# Mutating a minibinder against an Anaerovibrio L,D-TPase domain

The target is an L,D-TPase catalytic domain-containing protein from Anaerovibrio, and the sequence used here may be just one domain of it.

Target: MKLLILAMCFLLTLTKGSNIAHAAITTASNPIWQEKLNEYSANNRVKQVIFVQYQGGSDALVRLYEKDSARSWQLTLECDGYVGKAGLGKTVEGDMKTPVGDFGIFTAGGIEPNPGTKASYLLFDEHVFCADGQFYNKLIDDRKIPHELLKTLNLDPMNDGAPQFNYGLFIDYNKECIRGRGSYIFLHCTGDADYTHGCVAVSEADMVNIMRRVDNNVRICIYPM

Starting binder: MTVMEKLGLLDDRERNKVVNGFMAYVEQHHPEGNFSDEETKAAVKAFDELADEGLERQKEAEQ

The two are predicted to dock like this:
Amino acid sequence: MKLLILAMCFLLTLTKGSNIAHAAITTASNPIWQEKLNEYSANNRVKQVIFVQYQGGSDALVRLYEKDSARSWQLTLECDGYVGKAGLGKTVEGDMKTPVGDFGIFTAGGIEPNPGTKASYLLFDEHVFCADGQFYNKLIDDRKIPHELLKTLNLDPMNDGAPQFNYGLFIDYNKECIRGRGSYIFLHCTGDADYTHGCVAVSEADMVNIMRRVDNNVRICIYPM
Amino acid sequence: MTVMEKLGLLDDRERNKVVNGFMAYVEQHHPEGNFSDEETKAAVKAFDELADEGLERQKEAEQ
């Protein structure tokens, strides 16, 4: 009895950073996150909420909450992530900041085949591009734009973005596509850097796990705390 | 005036509505993409009409 109790306390101490820190960080006690979960509880379509909690510098903690069969929120994934090199609070293109707020997604997508997402999945093949100008903050399929209009656009291919864009969620920041306010903000895979230019990045393994759990109604909530 | 020139006269919110309307038109009529010459003319005409509607909404909002 005494030895077993000491072994459990000793084991917890040896693994302290993993288990105790995660229990202490649970978002259910955070007033902002609890308010968001309460808000989404009334919406039957919202079954997944991703919280991106800023950790200083370009670091974030990413948590996925899902409704269980009793309609209670459960933490189903927690991982480290990266945000903009200049932190949070994007207001203009090029500020190196990740947006703050509540978002949905325009679509899921990636260079790799659909990993099993319940969301709509756009394969980033040779036909899929970012655009500027009149199509700012939209993904373009060049087969779906008349040729005479297509040649007026400045297009950047999405399939050049491996490994970062192997899998991703196109966050609906700047839904009104106001030019200059920032464009093409994703939750995507990490590359070699420990920061982004405004996106949120997680490991490819974590991104695949997130993709397999979310549908089109996922919420992504990005906050300083 | 071309469609692209008309889009240039719209504020970004109206331009976005017009472009979204055009993309929805394409998904409805050409879900696989790839336009014949006749389909191209029809798509450009539809986009042009959406742009005219956007200009009208913008003018009415300004008086």

The site is mostly loops, spanning target residues G133 to L139, R143 to P146 and K175 to R181, with E148, L149 and T152 contributed by helix. The binder has three helices and 63 residues, so every higher residue number belongs to the target.

All structures and binding effects here come from computation, not measurement. Each candidate is made from the best design so far, the parent, and compared with it.

## M4A and F22D

Binder M4, in helix 1, packs against target Q134 and L149, while F22, in helix 2, rests on P146. With M4A and F22D introduced, predicted affinity falls sharply.

No reliable pose emerges. Shortening methionine and putting a charge against proline both plausibly cost hydrophobic contact, though their shares cannot be separated.

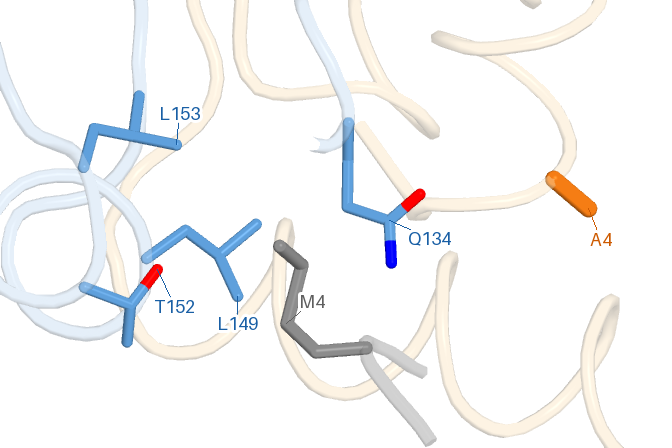
M4A laid onto the parent's pose near Q134, L149 and T152, with the old side chain gray, the new one orange and target residues blue. In every panel, a dashed line is a polar contact in that particular model; a bond that most other predictions lack is treated as absent in the text.

## E27F and E32Y

Binder E27, in helix 2, forms a salt bridge with target K144; loop residue E32 has no lasting contact. In our computational screen, E27F with E32Y is predicted to weaken binding greatly.

The complex cannot be modelled with confidence. Phenylalanine cannot form the salt bridge, a likely cost, but E32Y may also contribute.

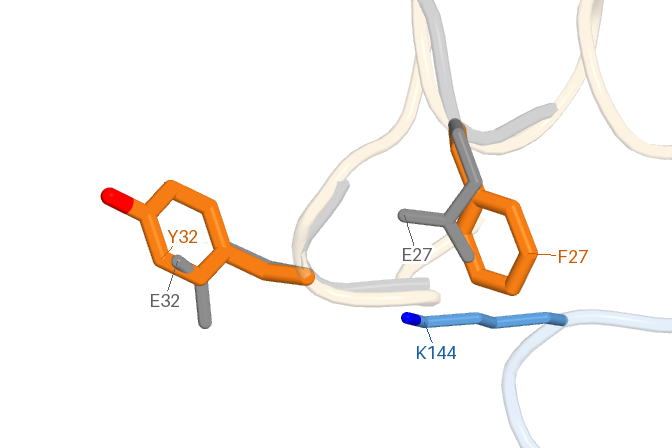
E27F and E32Y laid onto the parent's pose, with target K144.

## N16R and E27Y

Binder N16, in helix 2, hydrogen-bonds to target K138 and the K175 backbone and packs against E176 and C177. E27 pairs with K144. For the N16R, E27Y variant, the predicted result is a large loss of binding relative to the parent.

The pose is unresolved. Arginine may be too long for the asparagine's niche, and tyrosine lacks the glutamate's charge; either could be responsible.

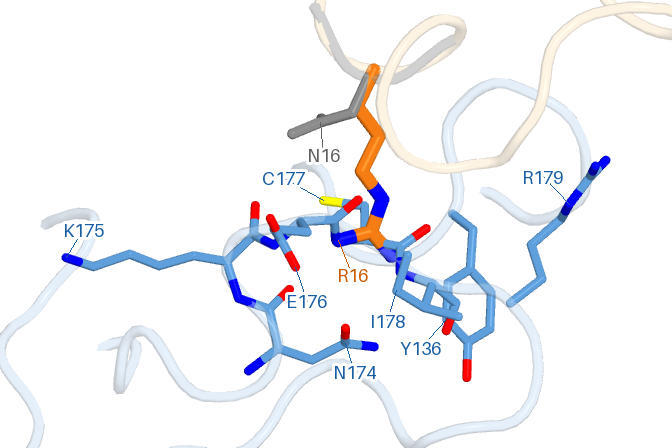
N16R laid onto the parent's pose near target K175, E176 and C177.

## Q28K and F47H

Binder Q28, in helix 2, makes no steady contact, while F47, in helix 3, packs against target F135 and L149. With Q28K and F47H introduced, computed affinity rises, and this candidate becomes the parent.

K28 also stays clear of the target, and H47 only grazes Q134 and L149. Elsewhere, binder V19 gains contact with Q134 and F22 with L149. The smaller ring may let helix 2 settle closer, but neither mutation is tested alone.

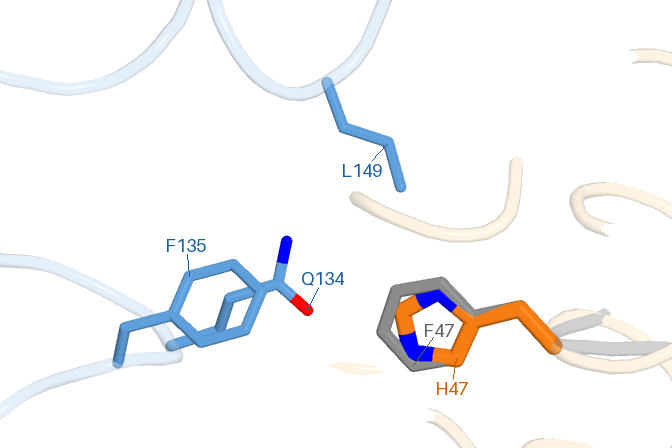
F47H beside target Q134, F135 and L149.

## F22Y

Binder F22 now lies against target P146 and L149. F22Y is predicted to weaken binding, so phenylalanine stays.

Y22 keeps P146 but loses L149, and binder V44 loses its contact with P146. The added hydroxyl probably fits poorly in this nonpolar cluster.

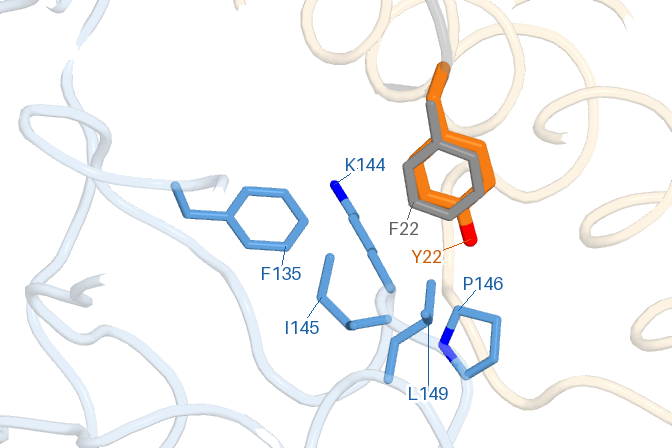
F22Y near target F135, P146 and L149.

## E27Q

Binder E27 packs against target K144 as well as pairing with its charge. For E27Q, the modelled result is a loss of binding relative to the parent.

Q27 still hydrogen-bonds to K144, but binder F22 slips from L149 and F35 from I145. Since glutamine is nearly the size of glutamate, the missing charge is the likely cause.

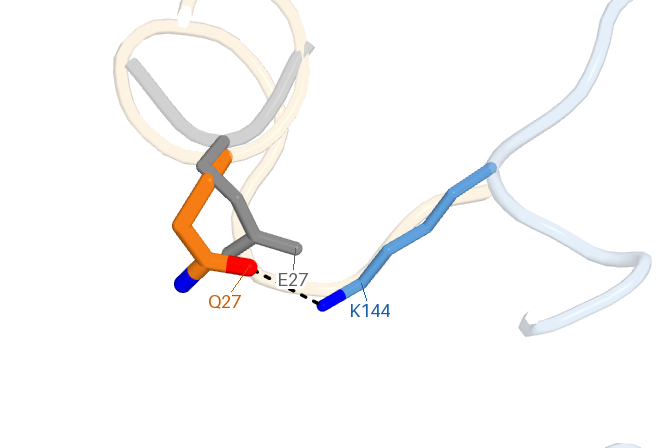
E27Q beside target K144.

## N20Y and E32D

Binder N20, in helix 2, hydrogen-bonds to target K138, and E32 just brushes R143. With N20Y and E32D introduced, predicted affinity drops steeply.

No dependable pose is found. A bulky ring could disrupt the bond to K138, although the shortened loop side chain cannot be ruled out.

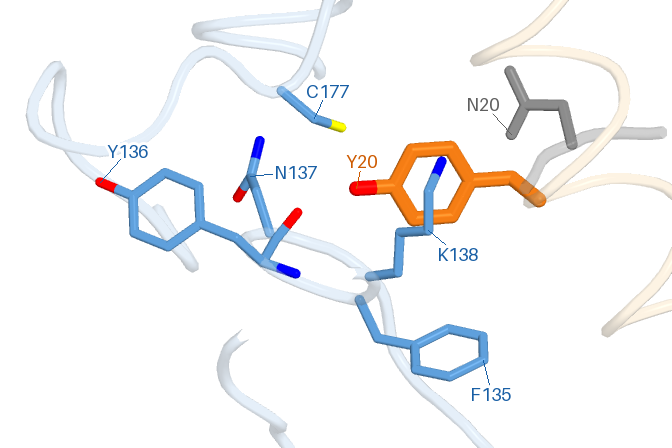
N20Y laid onto the parent's pose near target F135, N137 and K138.

## R15H and M23L

In helix 2, binder R15 hydrogen-bonds to the backbones of target Q134 and C177, despite lying near the positive R179. M23 packs against F135 and K138. Our screen predicts that R15H with M23L weakens binding substantially.

H15 touches Q134 and hydrogen-bonds to R179, but the backbone bonds are gone, and L23 reaches only F135. Binder M4, D12 and N16 also lose contacts. The longer original side chains may be needed to span this surface.

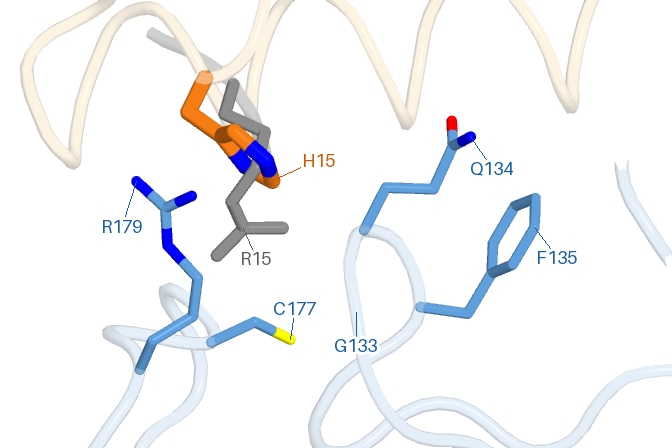
R15H near target Q134, C177 and R179.

## D12Q and F35I

Binder D12, in helix 2, packs against target I178 and R179, engaging the latter through a salt bridge and a backbone hydrogen bond. Loop residue F35 covers K144, I145 and P146. For D12Q with F35I, the computed result is much weaker binding than the parent's.

The binder has no well-defined placement. Removing a charge pair and a broad aromatic contact may loosen both ends of the interface.

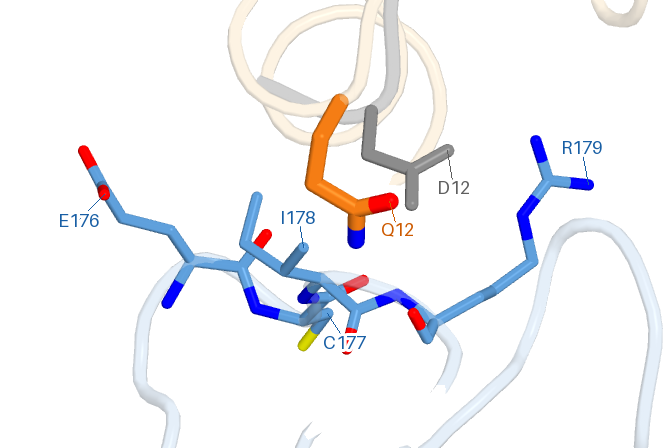
D12Q laid onto the parent's pose near target I178 and R179.

## V44I

Binder V44, in helix 3, packs against target P146. With V44I introduced, predicted affinity increases, and the mutation is carried forward.

I44 keeps P146 and also reaches L149. Its extra carbon probably fills space on the hydrophobic patch that binder F22 shares.

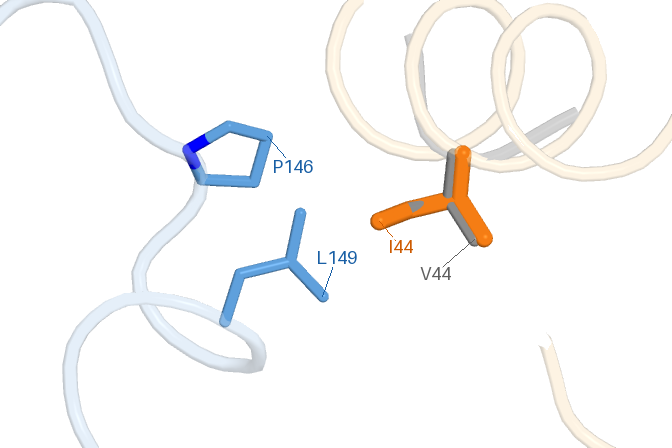
V44I beside target P146 and L149.

## E27I

Binder E27 retains its packing and salt bridge with target K144 in the new parent. E27I is predicted to weaken binding severely.

No credible pose remains. Isoleucine offers the lysine neither a charge nor the hydrogen bond that glutamine supplies, which may explain the larger loss.

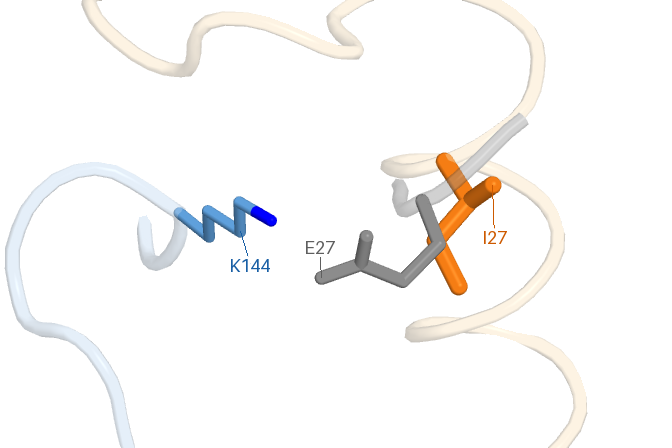
E27I with target K144.

## S36T and T40A

Binder loop residue S36 has no persistent contact, and T40, in helix 3, lightly touches target P146 and E148. For S36T with T40A, the predicted result is rough parity in binding, and the parent is kept.

T36 remains off the target, A40 grazes only P146, and binder N34 gains packing against R143. Both mutated positions appear peripheral.

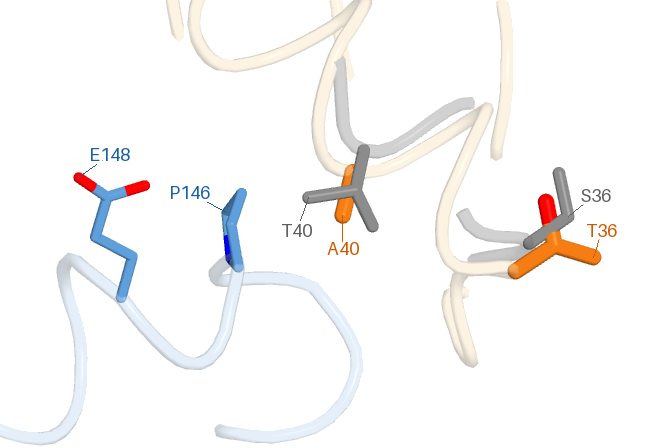
T40A and S36T, with target P146 and E148.

## E27D

Binder E27 lies along target K144 and pairs with it. With E27D introduced, computed affinity holds about steady, so the parent stands.

D27 loses the packing but preserves the salt bridge. Set beside the neutral replacements, this suggests that charge matters more here than length.

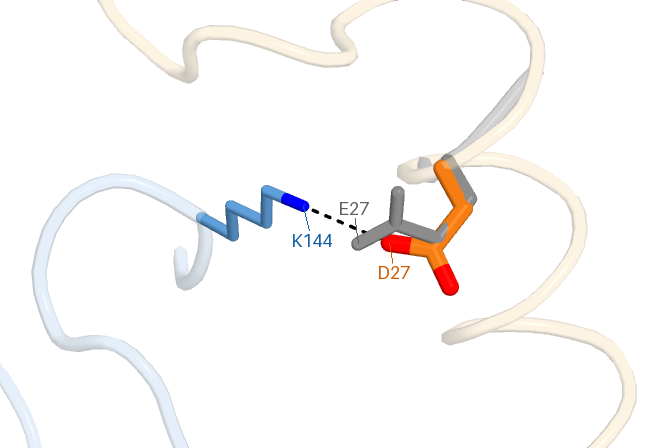
E27D beside target K144.

## L7Y and V26G

Binder L7, in helix 1, packs against target Q134, and V26, in helix 2, against K144. The screen predicts much weaker binding for L7Y with V26G.

Y7 still meets Q134, but G26 hardly reaches K144. Binder D12 loses its packing on R179, and I44 separates from P146 and L149. Glycine may destabilize the helix, or tyrosine may shift the binder.

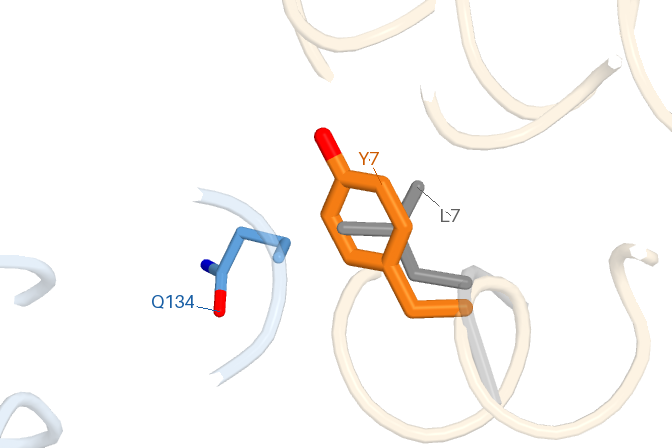
L7Y beside target Q134.

## N16S and V26E

Binder N16 hydrogen-bonds to target K138 and the K175 and E176 backbones, while V26 rests on K144. For N16S with V26E, the modelled result is a large loss of binding.

The pose is uncertain. Serine is probably too short to maintain the network, and glutamate may not replace valine's packing, even beside a lysine.

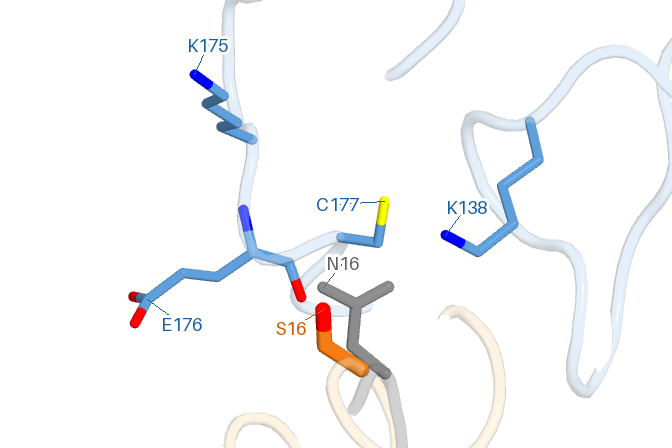
N16S laid onto the parent's pose near target K138, K175, E176 and C177.

## S36T

Binder S36 sits in the loop without a steady target contact. S36T alone is predicted to leave binding essentially unchanged and is not adopted.

T36 makes no contact either, consistent with a position outside the interface.

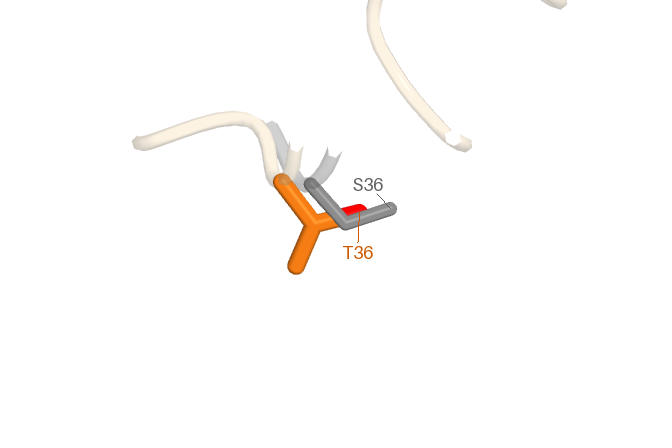
S36T, with no target residue close enough to be drawn.

## The resulting design

The best design carries Q28K, F47H and V44I. It is predicted to bind far better than the start, with a confidently modelled interface in which binder H47 hydrogen-bonds to target Q134.

Final binder: MTVMEKLGLLDDRERNKVVNGFMAYVEKHHPEGNFSDEETKAAIKAHDELADEGLERQKEAEQ

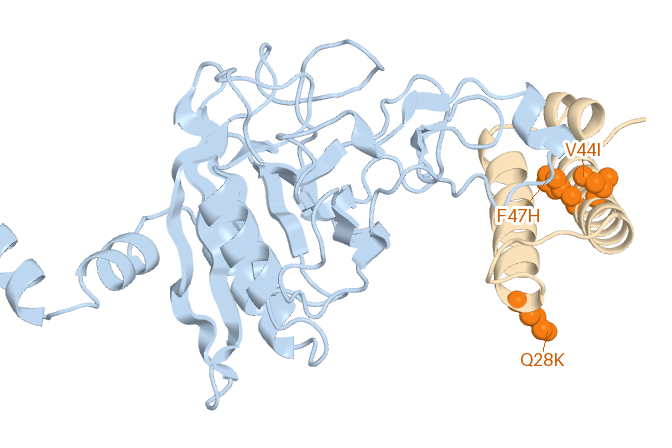
The whole final complex, with the target pale blue, the binder pale orange and side chains that differ from the start as orange spheres.

## What the target wants

The predictions favor close nonpolar packing on target F135, P146 and L149. Binder position 22 prefers phenylalanine to tyrosine, and position 44 prefers isoleucine to valine. Histidine suits position 47, though its evidence is shared with Q28K.

At target K144, they favor a negative charge at binder position 27, either glutamate or aspartate. Neutral replacements there are best avoided.

Helix 2 carries the main polar contacts: binder D12 pairs with target R179, R15 and N16 bond to the target's loop backbones, and N16 and N20 hold K138. Binder M4, L7, M23, V26 and F35 add packing. These residues are changed only in pairs, so their individual importance is uncertain, but the predictions favor keeping their polarity, size and reach. Conservative changes at binder positions 36 and 40 appear to matter little.